Scientist: The target is a transcription termination/antitermination NusG family protein from Enterobacteriaceae: MKGQKQFYLLQCSPHFHQSVLLQLSRSGIAYYNPVIRTFYKRRDCSAYRGQIMPMFPGYVFVLLDFEVVHPSCFTRMKNVYGLVSFGEYPAEVPLSVINEVALLNKSNFC

The starting minibinder is: NEKRLKRADKAVKKNDKKLDKLYKKLKKAGSPSYTKKIVKAGFKLMVYASEGKSPEETLKDFEDYIETIINKQ

Predicted starting complex, target first:
């Protein structure tokens, strides 16, 4: 049994980002999708309105063990361009990058 | 993978002024939560994700990407 999951970078259509997350969930694929909380002030009210958006529209970090999930499954997903690859094999995303993004996500909140 | 991350980091440093300009465009368009650090991280990811493109070519793609975000605002 292959012992470890690794992070990879999934590239998808930014317009359909949320539907891709739903597809990942329905396929049982664990992912990390950093978000930002946007605030804007409407002219007709004094309160800010909050909105959640992907930090990187069109990019999702996916946690995979290729003994369980073959990379070719992503070529059949609607609005998914594929996994970022170097040559013929998907490029691992180092955990240090995941941690950097996680710190950006925390610092993004007031 | 580390070599490509270092290359992406160098590309971010080389293009700091242009990335700051894009950040300011996002801020002006009403997206202040897209901090300069987040804009830089997005460009870094795009350079990392690109195969066979120079960082300069990737910057043009990133500018188009940012304009798409702005136009949806």
């Amino acid at each position: 049994m292959k012992g470890q999951k690794q992070f990879y970078l999934l590239q998808c259509s930014p317009h359909f980002h949320q539907s891709v997350l739903l597809q990942l969930s329905r396929s049982g694929i664990a992912y990390y999708n950093p978000v930002i909380r946007t605030f804007y002030k409407r002219r007709d009210c004094s309160a800010y309105r909050g909105q959640i958006m992907p930090m990187f529209p069109g990019y999702v970090f996916v946690l995979l063990d290729f003994e369980v999930v073959h990379p070719s499954c992503f070529t059949r997903m609607k609005n998914v361009y594929g996994l970022v690859s170097f040559g013929e094999y998907p490029a691992e995303v180092p955990l240090s990058v995941i941690n950097e993004v996680a710190l950006l996500n925390k610092s993004n909140f007031c | 993978n580390e070599k490509r991350l270092k290359r992406a980091d160098k590309a971010v440093k080389k293009n700091d002024k242009k990335l700051d300009k894009l950040y300011k465009k996002l801020k002006k368009a009403g997206s202040p939560s897209y901090t300069k650090k987040i804009v830089k991280a997005g460009f870094k990811l795009m350079v990392y994700a690109s195969e066979g493109k120079s960082p300069e070519e990737t910057l043009k793609d990133f500018e188009d990407y940012i304009e798409t975000i702005i136009n949806k605002q």

Every structure and every effect on binding here comes from computation, not experiment.

Would T35->S, in a binder loop, tighten or loosen the grip on the target?

Colleague: Neither, the prediction suggests. Threonine only grazes the target's N108, and serine, a methyl group smaller, makes no lasting contact, so there seems little to lose. The starting design remains the running best.

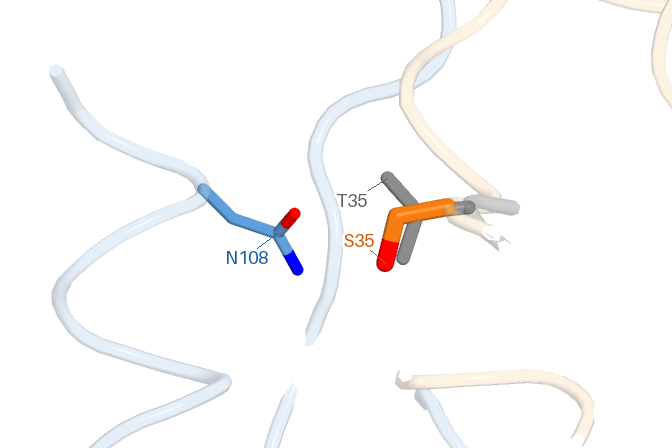
T35->S near the target's N108, with the old side chain gray, the new one orange and the target blue. These views use one predicted model apiece and draw its polar contacts as dashes; only those that persist from model to model count as bonds in the text.

Scientist: Does Y34->V, in the same loop, improve affinity?

Colleague: No, predicted affinity drops sharply. Tyrosine rests against the target's I36 and hydrogen-bonds to the backbone of its P54. With valine, the binder cannot be placed reliably. A short, branched side chain probably cannot cover the surface the ring does.

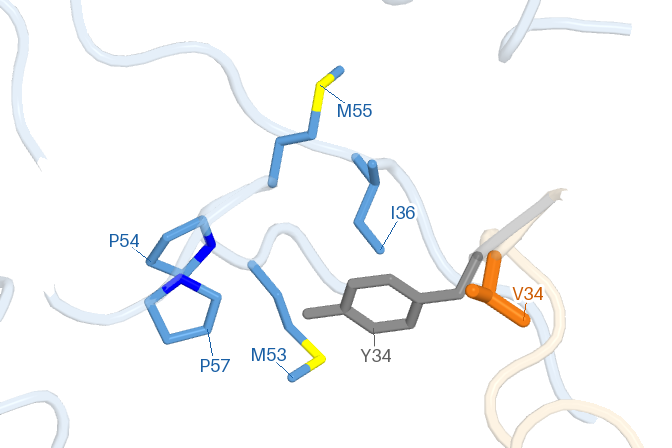
Y34->V, laid onto the earlier design's pose, with the target's I36, M53, P54, M55 and P57.

Scientist: Classify the neighboring S33->Y: enhancing, neutral or detrimental?

Colleague: Neutral, as modelled. Serine touches the target's I36 and hydrogen-bonds to the backbone of its R37. Tyrosine exchanges both for packing on the target's T38, apparently an even trade, so S33 stays.

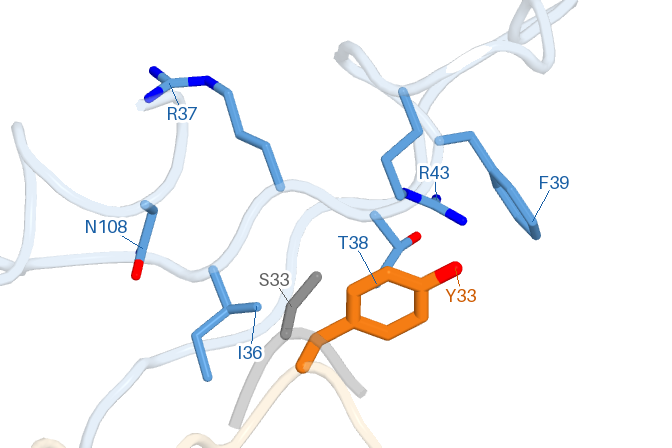
S33->Y with the target's I36, R37, T38 and F39.

Scientist: Would I38->Y, in the binder's second helix, tighten or loosen the grip?

Colleague: Loosen it greatly, by the prediction. Isoleucine lies against the target's M55, a good match of nonpolar side chains. The tyrosine variant has no dependable pose, so I can only infer that its larger ring and polar tip fit poorly there.

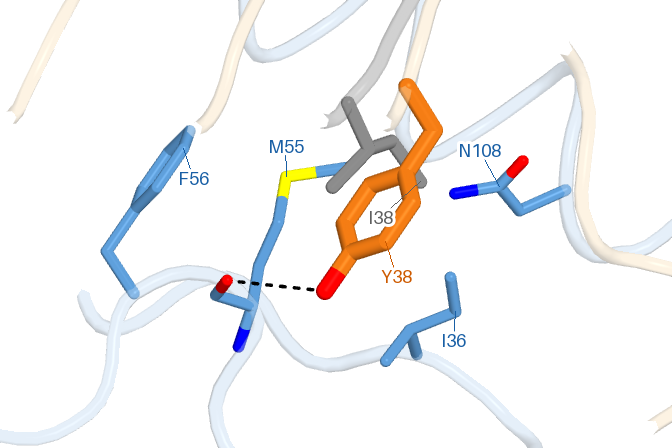
I38->Y among the target's I36, M55, F56 and N108.

Scientist: Can you tell me whether I69->V, in the third helix, improves affinity?

Colleague: No, computed affinity is steady. Both side chains meet the target's P57, so the extra carbon looks dispensable. Elsewhere, the binder's N1 loses its contacts with the target's F86 and E92, while its Y48 and E51 pick up the target's P94 and F86, respectively. The running best is unchanged.

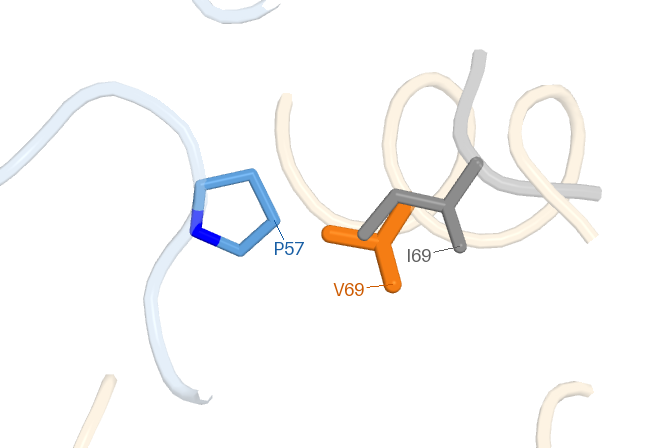
I69->V beside the target's P57.

Scientist: How would you classify A49->F, in the second helix?

Colleague: Enhancing, by the prediction. Alanine reaches only the target's V84, whereas phenylalanine also meets L9, F86, A91 and V93. The ring probably fills a hydrophobic pocket that a methyl group leaves mostly empty. Among other shifts, the binder's Y34 gains a hydrogen bond to the target's M55 backbone, its L45 replaces its L5 against the target's V97, and its N1 loses contact. F49 joins the running best.

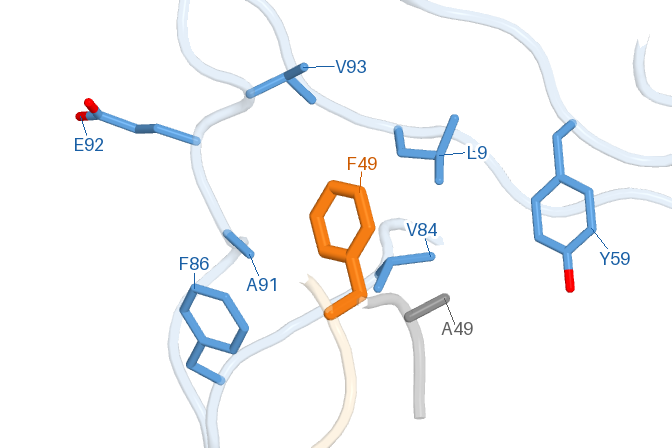
A49->F among the target's L9, V84, F86, A91 and V93.

Scientist: On that design, would Y65->I, in the third helix, tighten or loosen the grip?

Colleague: It is expected to loosen it severely. Tyrosine lies against the target's Y59 and hydrogen-bonds to the backbone of its P57. Isoleucine cannot make that bond and hardly reaches Y59, so both length and polarity may matter. The contacts that the binder's Y34 and L45 have just gained also disappear.

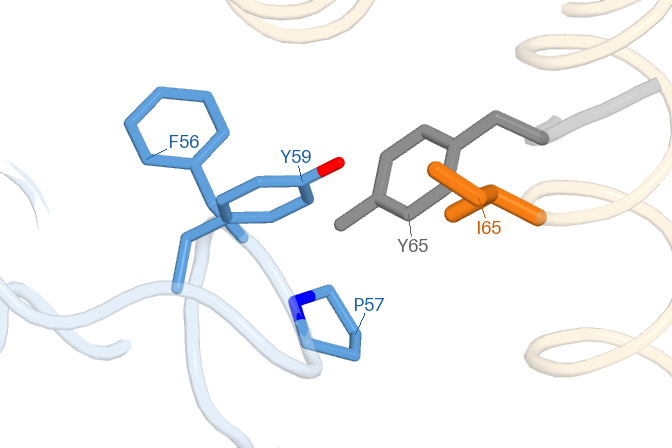
Y65->I with the target's F56, P57 and Y59.

Scientist: Does Y65->F improve affinity?

Colleague: No, predicted affinity drops, though less than with isoleucine. The ring still packs, against the target's F56, P57 and Y59, but the bond to the P57 backbone is gone. Since only the hydroxyl is removed, that bond likely contributes. Y65 stays.

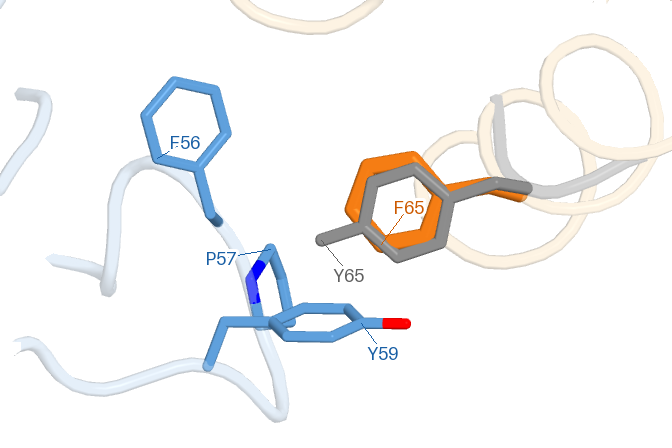
Y65->F beside the target's F56, P57 and Y59.

Scientist: Back in the loop, is S33->F enhancing, neutral or detrimental?

Colleague: Neutral in the model, so it is not kept. Like tyrosine, phenylalanine settles on the target's T38 and gives up I36 and the R37 backbone. The binder's Y34 also loses its bond to the target's M55. The new packing seems only to offset the losses.

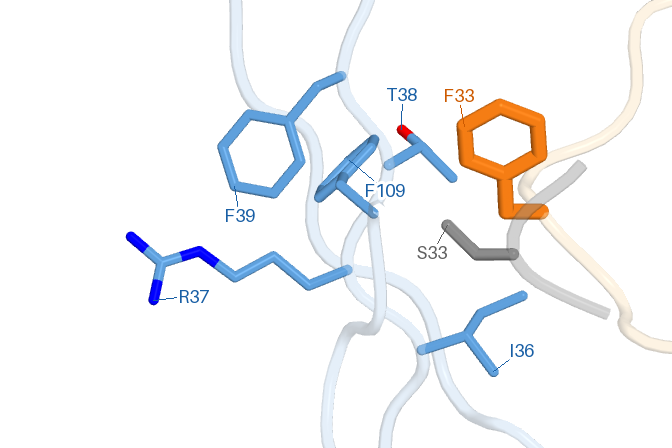
S33->F with the target's I36, R37, T38 and F39.

Scientist: Would R4->M, in the first helix, tighten or loosen the grip?

Colleague: Neither is expected. Both side chains lean on the target's F86, which suggests that this contact uses arginine's carbon chain more than its charge. R4 remains.

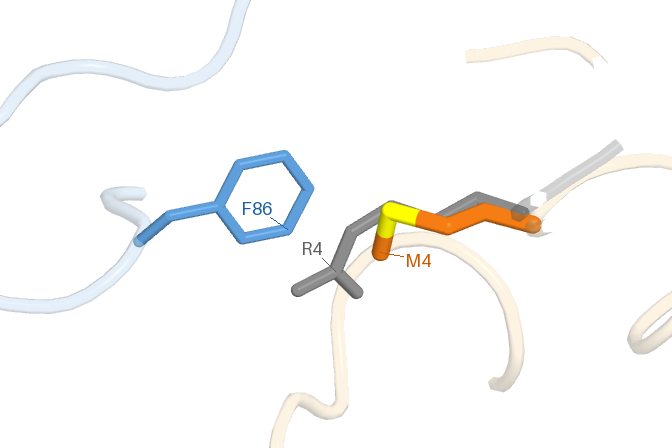
R4->M beside the target's F86.

Scientist: Tell me whether A41->L, in the second helix, improves affinity.

Colleague: Yes, predicted affinity improves. In the running best, alanine just brushes the target's E100 and L104. Leucine packs against both and against V101, all on one target helix. It plausibly closes a gap between the helices and buries more nonpolar surface. L41 is carried forward with F49.

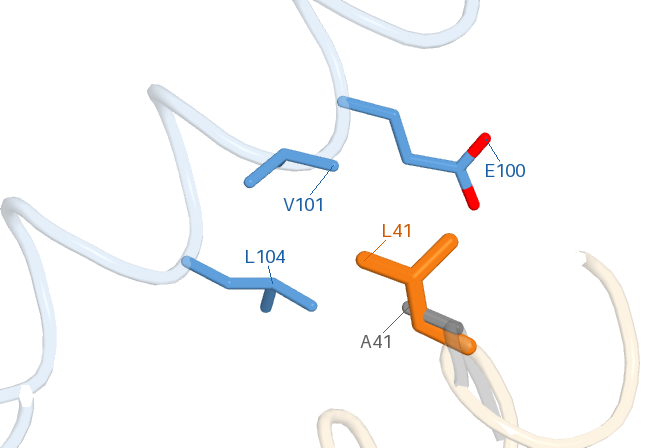
A41->L with the target's E100, V101 and L104.

Scientist: Classify Q73->N, at the binder's C-terminus.

Colleague: Neutral, as computed. Glutamine has no stable contact, and the shorter amide only skims the target's M53. The position looks peripheral, and this step leaves the running best as it is.

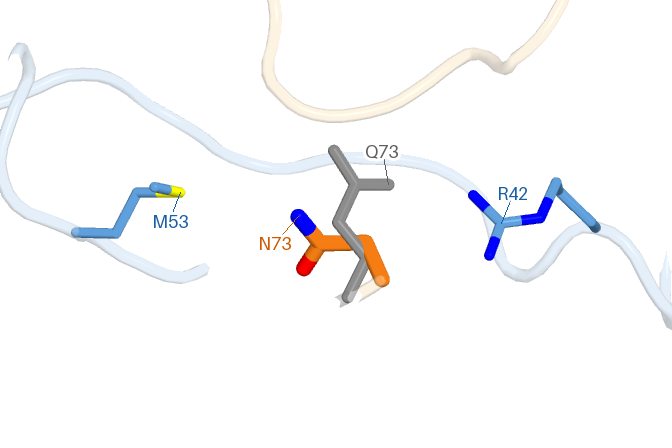
Q73->N near the target's R42 and M53.

Scientist: Would F49->V tighten or loosen the grip?

Colleague: Loosen it, the model says. Valine, like alanine, reaches only the target's V84, giving up L9, F86, A91 and V93. The binder's L45 shifts from the target's V97 to F61, and its Y34 gains a bond to the target's P54 backbone, without making up the difference. The pocket appears to need size as well as hydrophobicity, so F49 stays.

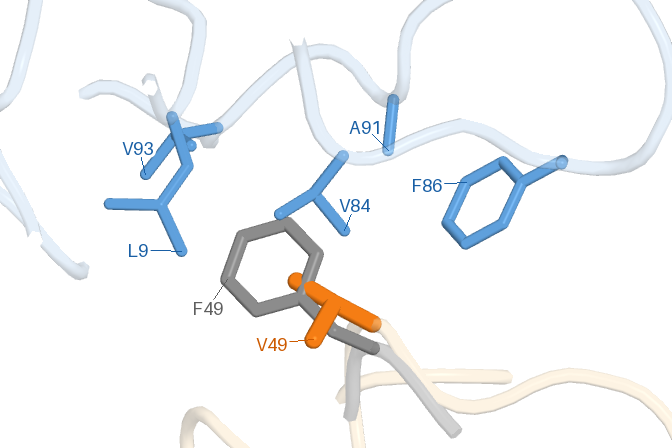
F49->V among the target's L9, V84, F86, A91 and V93.

Scientist: Does Y48->R, one residue earlier in that helix, improve affinity?

Colleague: No, modelled affinity falls. Tyrosine contacts the target's F86 and P94 and hydrogen-bonds to its E92, while arginine keeps only P94. A positive charge might look suited to a glutamate, but tyrosine's bond is to the backbone, and no salt bridge replaces it. The binder's F49 also loses the target's F86, so the adjacent rings may support each other.

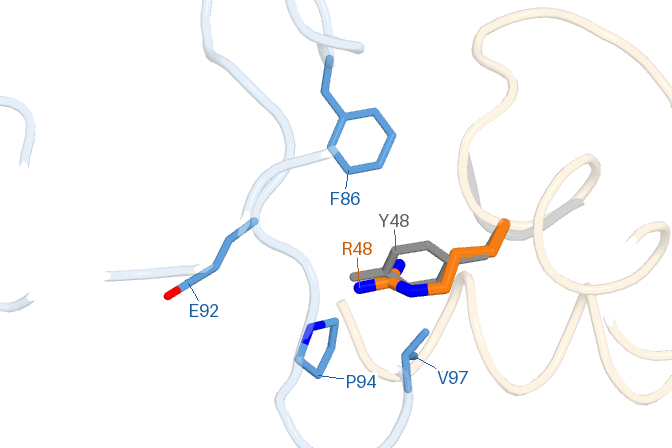
Y48->R with the target's F86, E92, P94 and V97.

Scientist: Is Y34->F, in the loop, enhancing, neutral or detrimental?

Colleague: It is predicted to be neutral. Phenylalanine keeps the target's I36, swaps M55 for M53 and loses the bond to the M55 backbone, while the binder's L41 gains the target's F56. Taken with the valine result, this suggests that the ring matters more than the hydroxyl here. The running best keeps Y34.

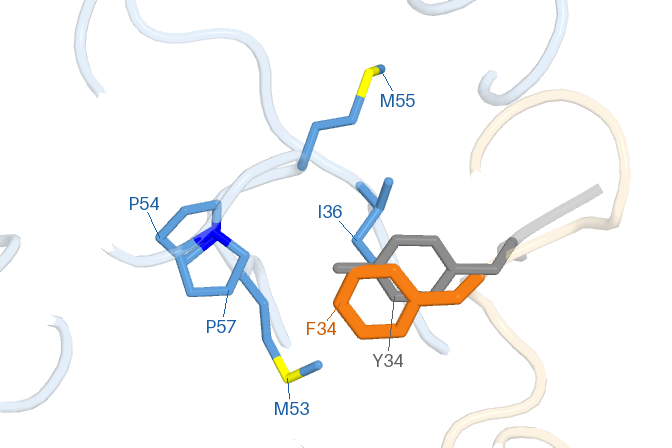
Y34->F among the target's I36, M53, P54 and M55.

Scientist: Would S31->L, earlier in that loop, tighten or loosen the grip?

Colleague: Tighten it, according to the prediction. Serine has no consistent partner, whereas leucine reaches T38 on a target strand. Threonine carries a methyl group as well as a hydroxyl, so added nonpolar packing is a reasonable explanation. L31 joins L41 and F49 in the running best.

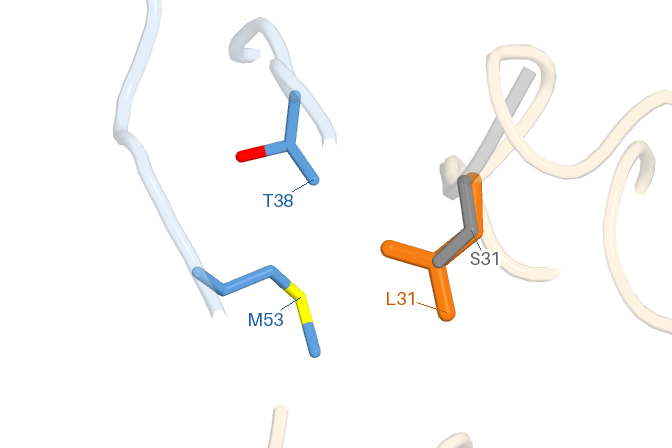
S31->L with the target's T38 and M53.

Scientist: Does the adjacent G30->F improve affinity?

Colleague: No, computed affinity drops steeply. Glycine only grazes the target's F39, while phenylalanine packs on its T38 and M53. Nearby binder residues gain contacts too, including a backbone hydrogen bond from L31 to the target's F39, although Y34 stops packing on the target's M55. These contacts don't explain the drop. The loop may need a backbone shape that glycine adopts more easily.

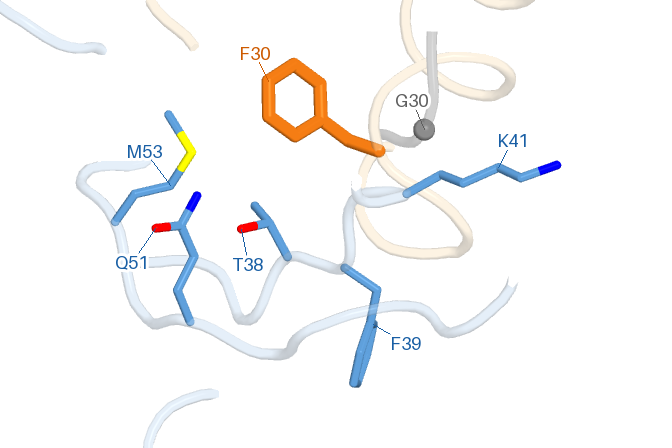
G30->F with the target's T38, F39 and M53.

Scientist: Classify L31->Q: enhancing, neutral or detrimental?

Colleague: Detrimental, as modelled. Leucine's packing on the target's T38 gives way to faint contact with T38 and F39, and the binder's L45 loses the target's F56. With glutamine and serine both behind leucine, this spot seems to prefer a nonpolar side chain.

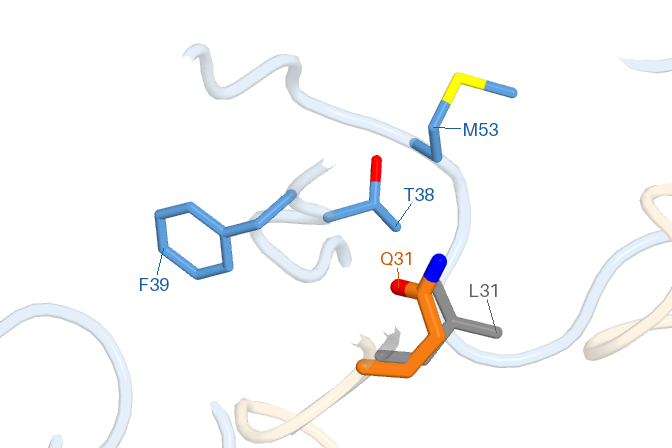
L31->Q near the target's T38, F39 and M53.

Scientist: Would Y65->E tighten or loosen the grip?

Colleague: Loosen it, by the prediction. Glutamate packs against the target's Y59 and hydrogen-bonds to it, perhaps why it costs less than isoleucine, but misses the P57 backbone. The binder's Y34 and Y48 also lose hydrogen bonds to the target's backbone, and its I38 loses the target's L104. New packing by the binder's L31 and L41 apparently does not compensate.

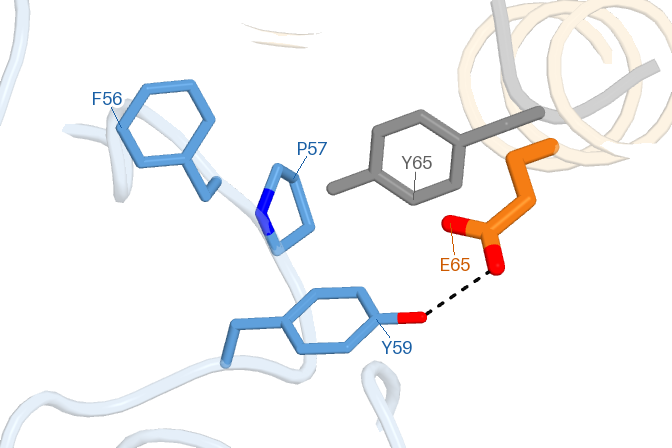
Y65->E with the target's F56, P57 and Y59.

Scientist: Which design is best overall?

Colleague: The one carrying the mutations S31->L/A41->L/A49->F, which has a confidently modelled interface and is predicted to bind far better than the start: NEKRLKRADKAVKKNDKKLDKLYKKLKKAGLPSYTKKIVKLGFKLMVYFSEGKSPEETLKDFEDYIETIINKQ

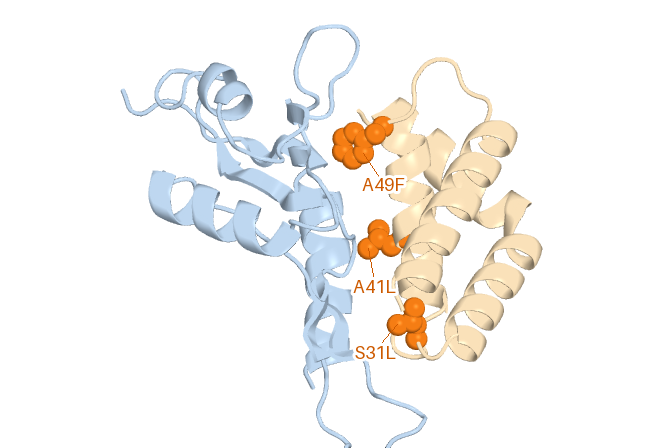
The final complex, with the target pale blue, the binder pale orange and the side chains from S31->L/A41->L/A49->F as orange spheres.

Scientist: What does this target want from a binder?

Colleague: The predictions favor substantial hydrophobic side chains along the binder's second helix. That means phenylalanine at 49 for the target's L9, V84, F86, A91 and V93, leucine at 41 for the target helix around V101 and L104, and isoleucine at 38 for its M55. The binder's L45 adds packing and its K44 forms a salt bridge with the target's E100, though no step tests either.

They also favor tyrosines at binder positions 48 and 65, each combining packing with a hydrogen bond to the target's backbone, at E92 and P57 respectively. In the binder's loop, they prefer an aromatic ring at 34 against the target's I36, leucine at 31 against its T38, and glycine at 30.

The substitutions tried at binder positions 4, 33, 35, 69 and 73 make little predicted difference. The predictions disfavor small side chains at 41 and 49, serine or glutamine at 31, arginine at 48 and every replacement tried at 65. Most of all, they argue against valine at 34, isoleucine at 65, and an added ring at 30 or 38.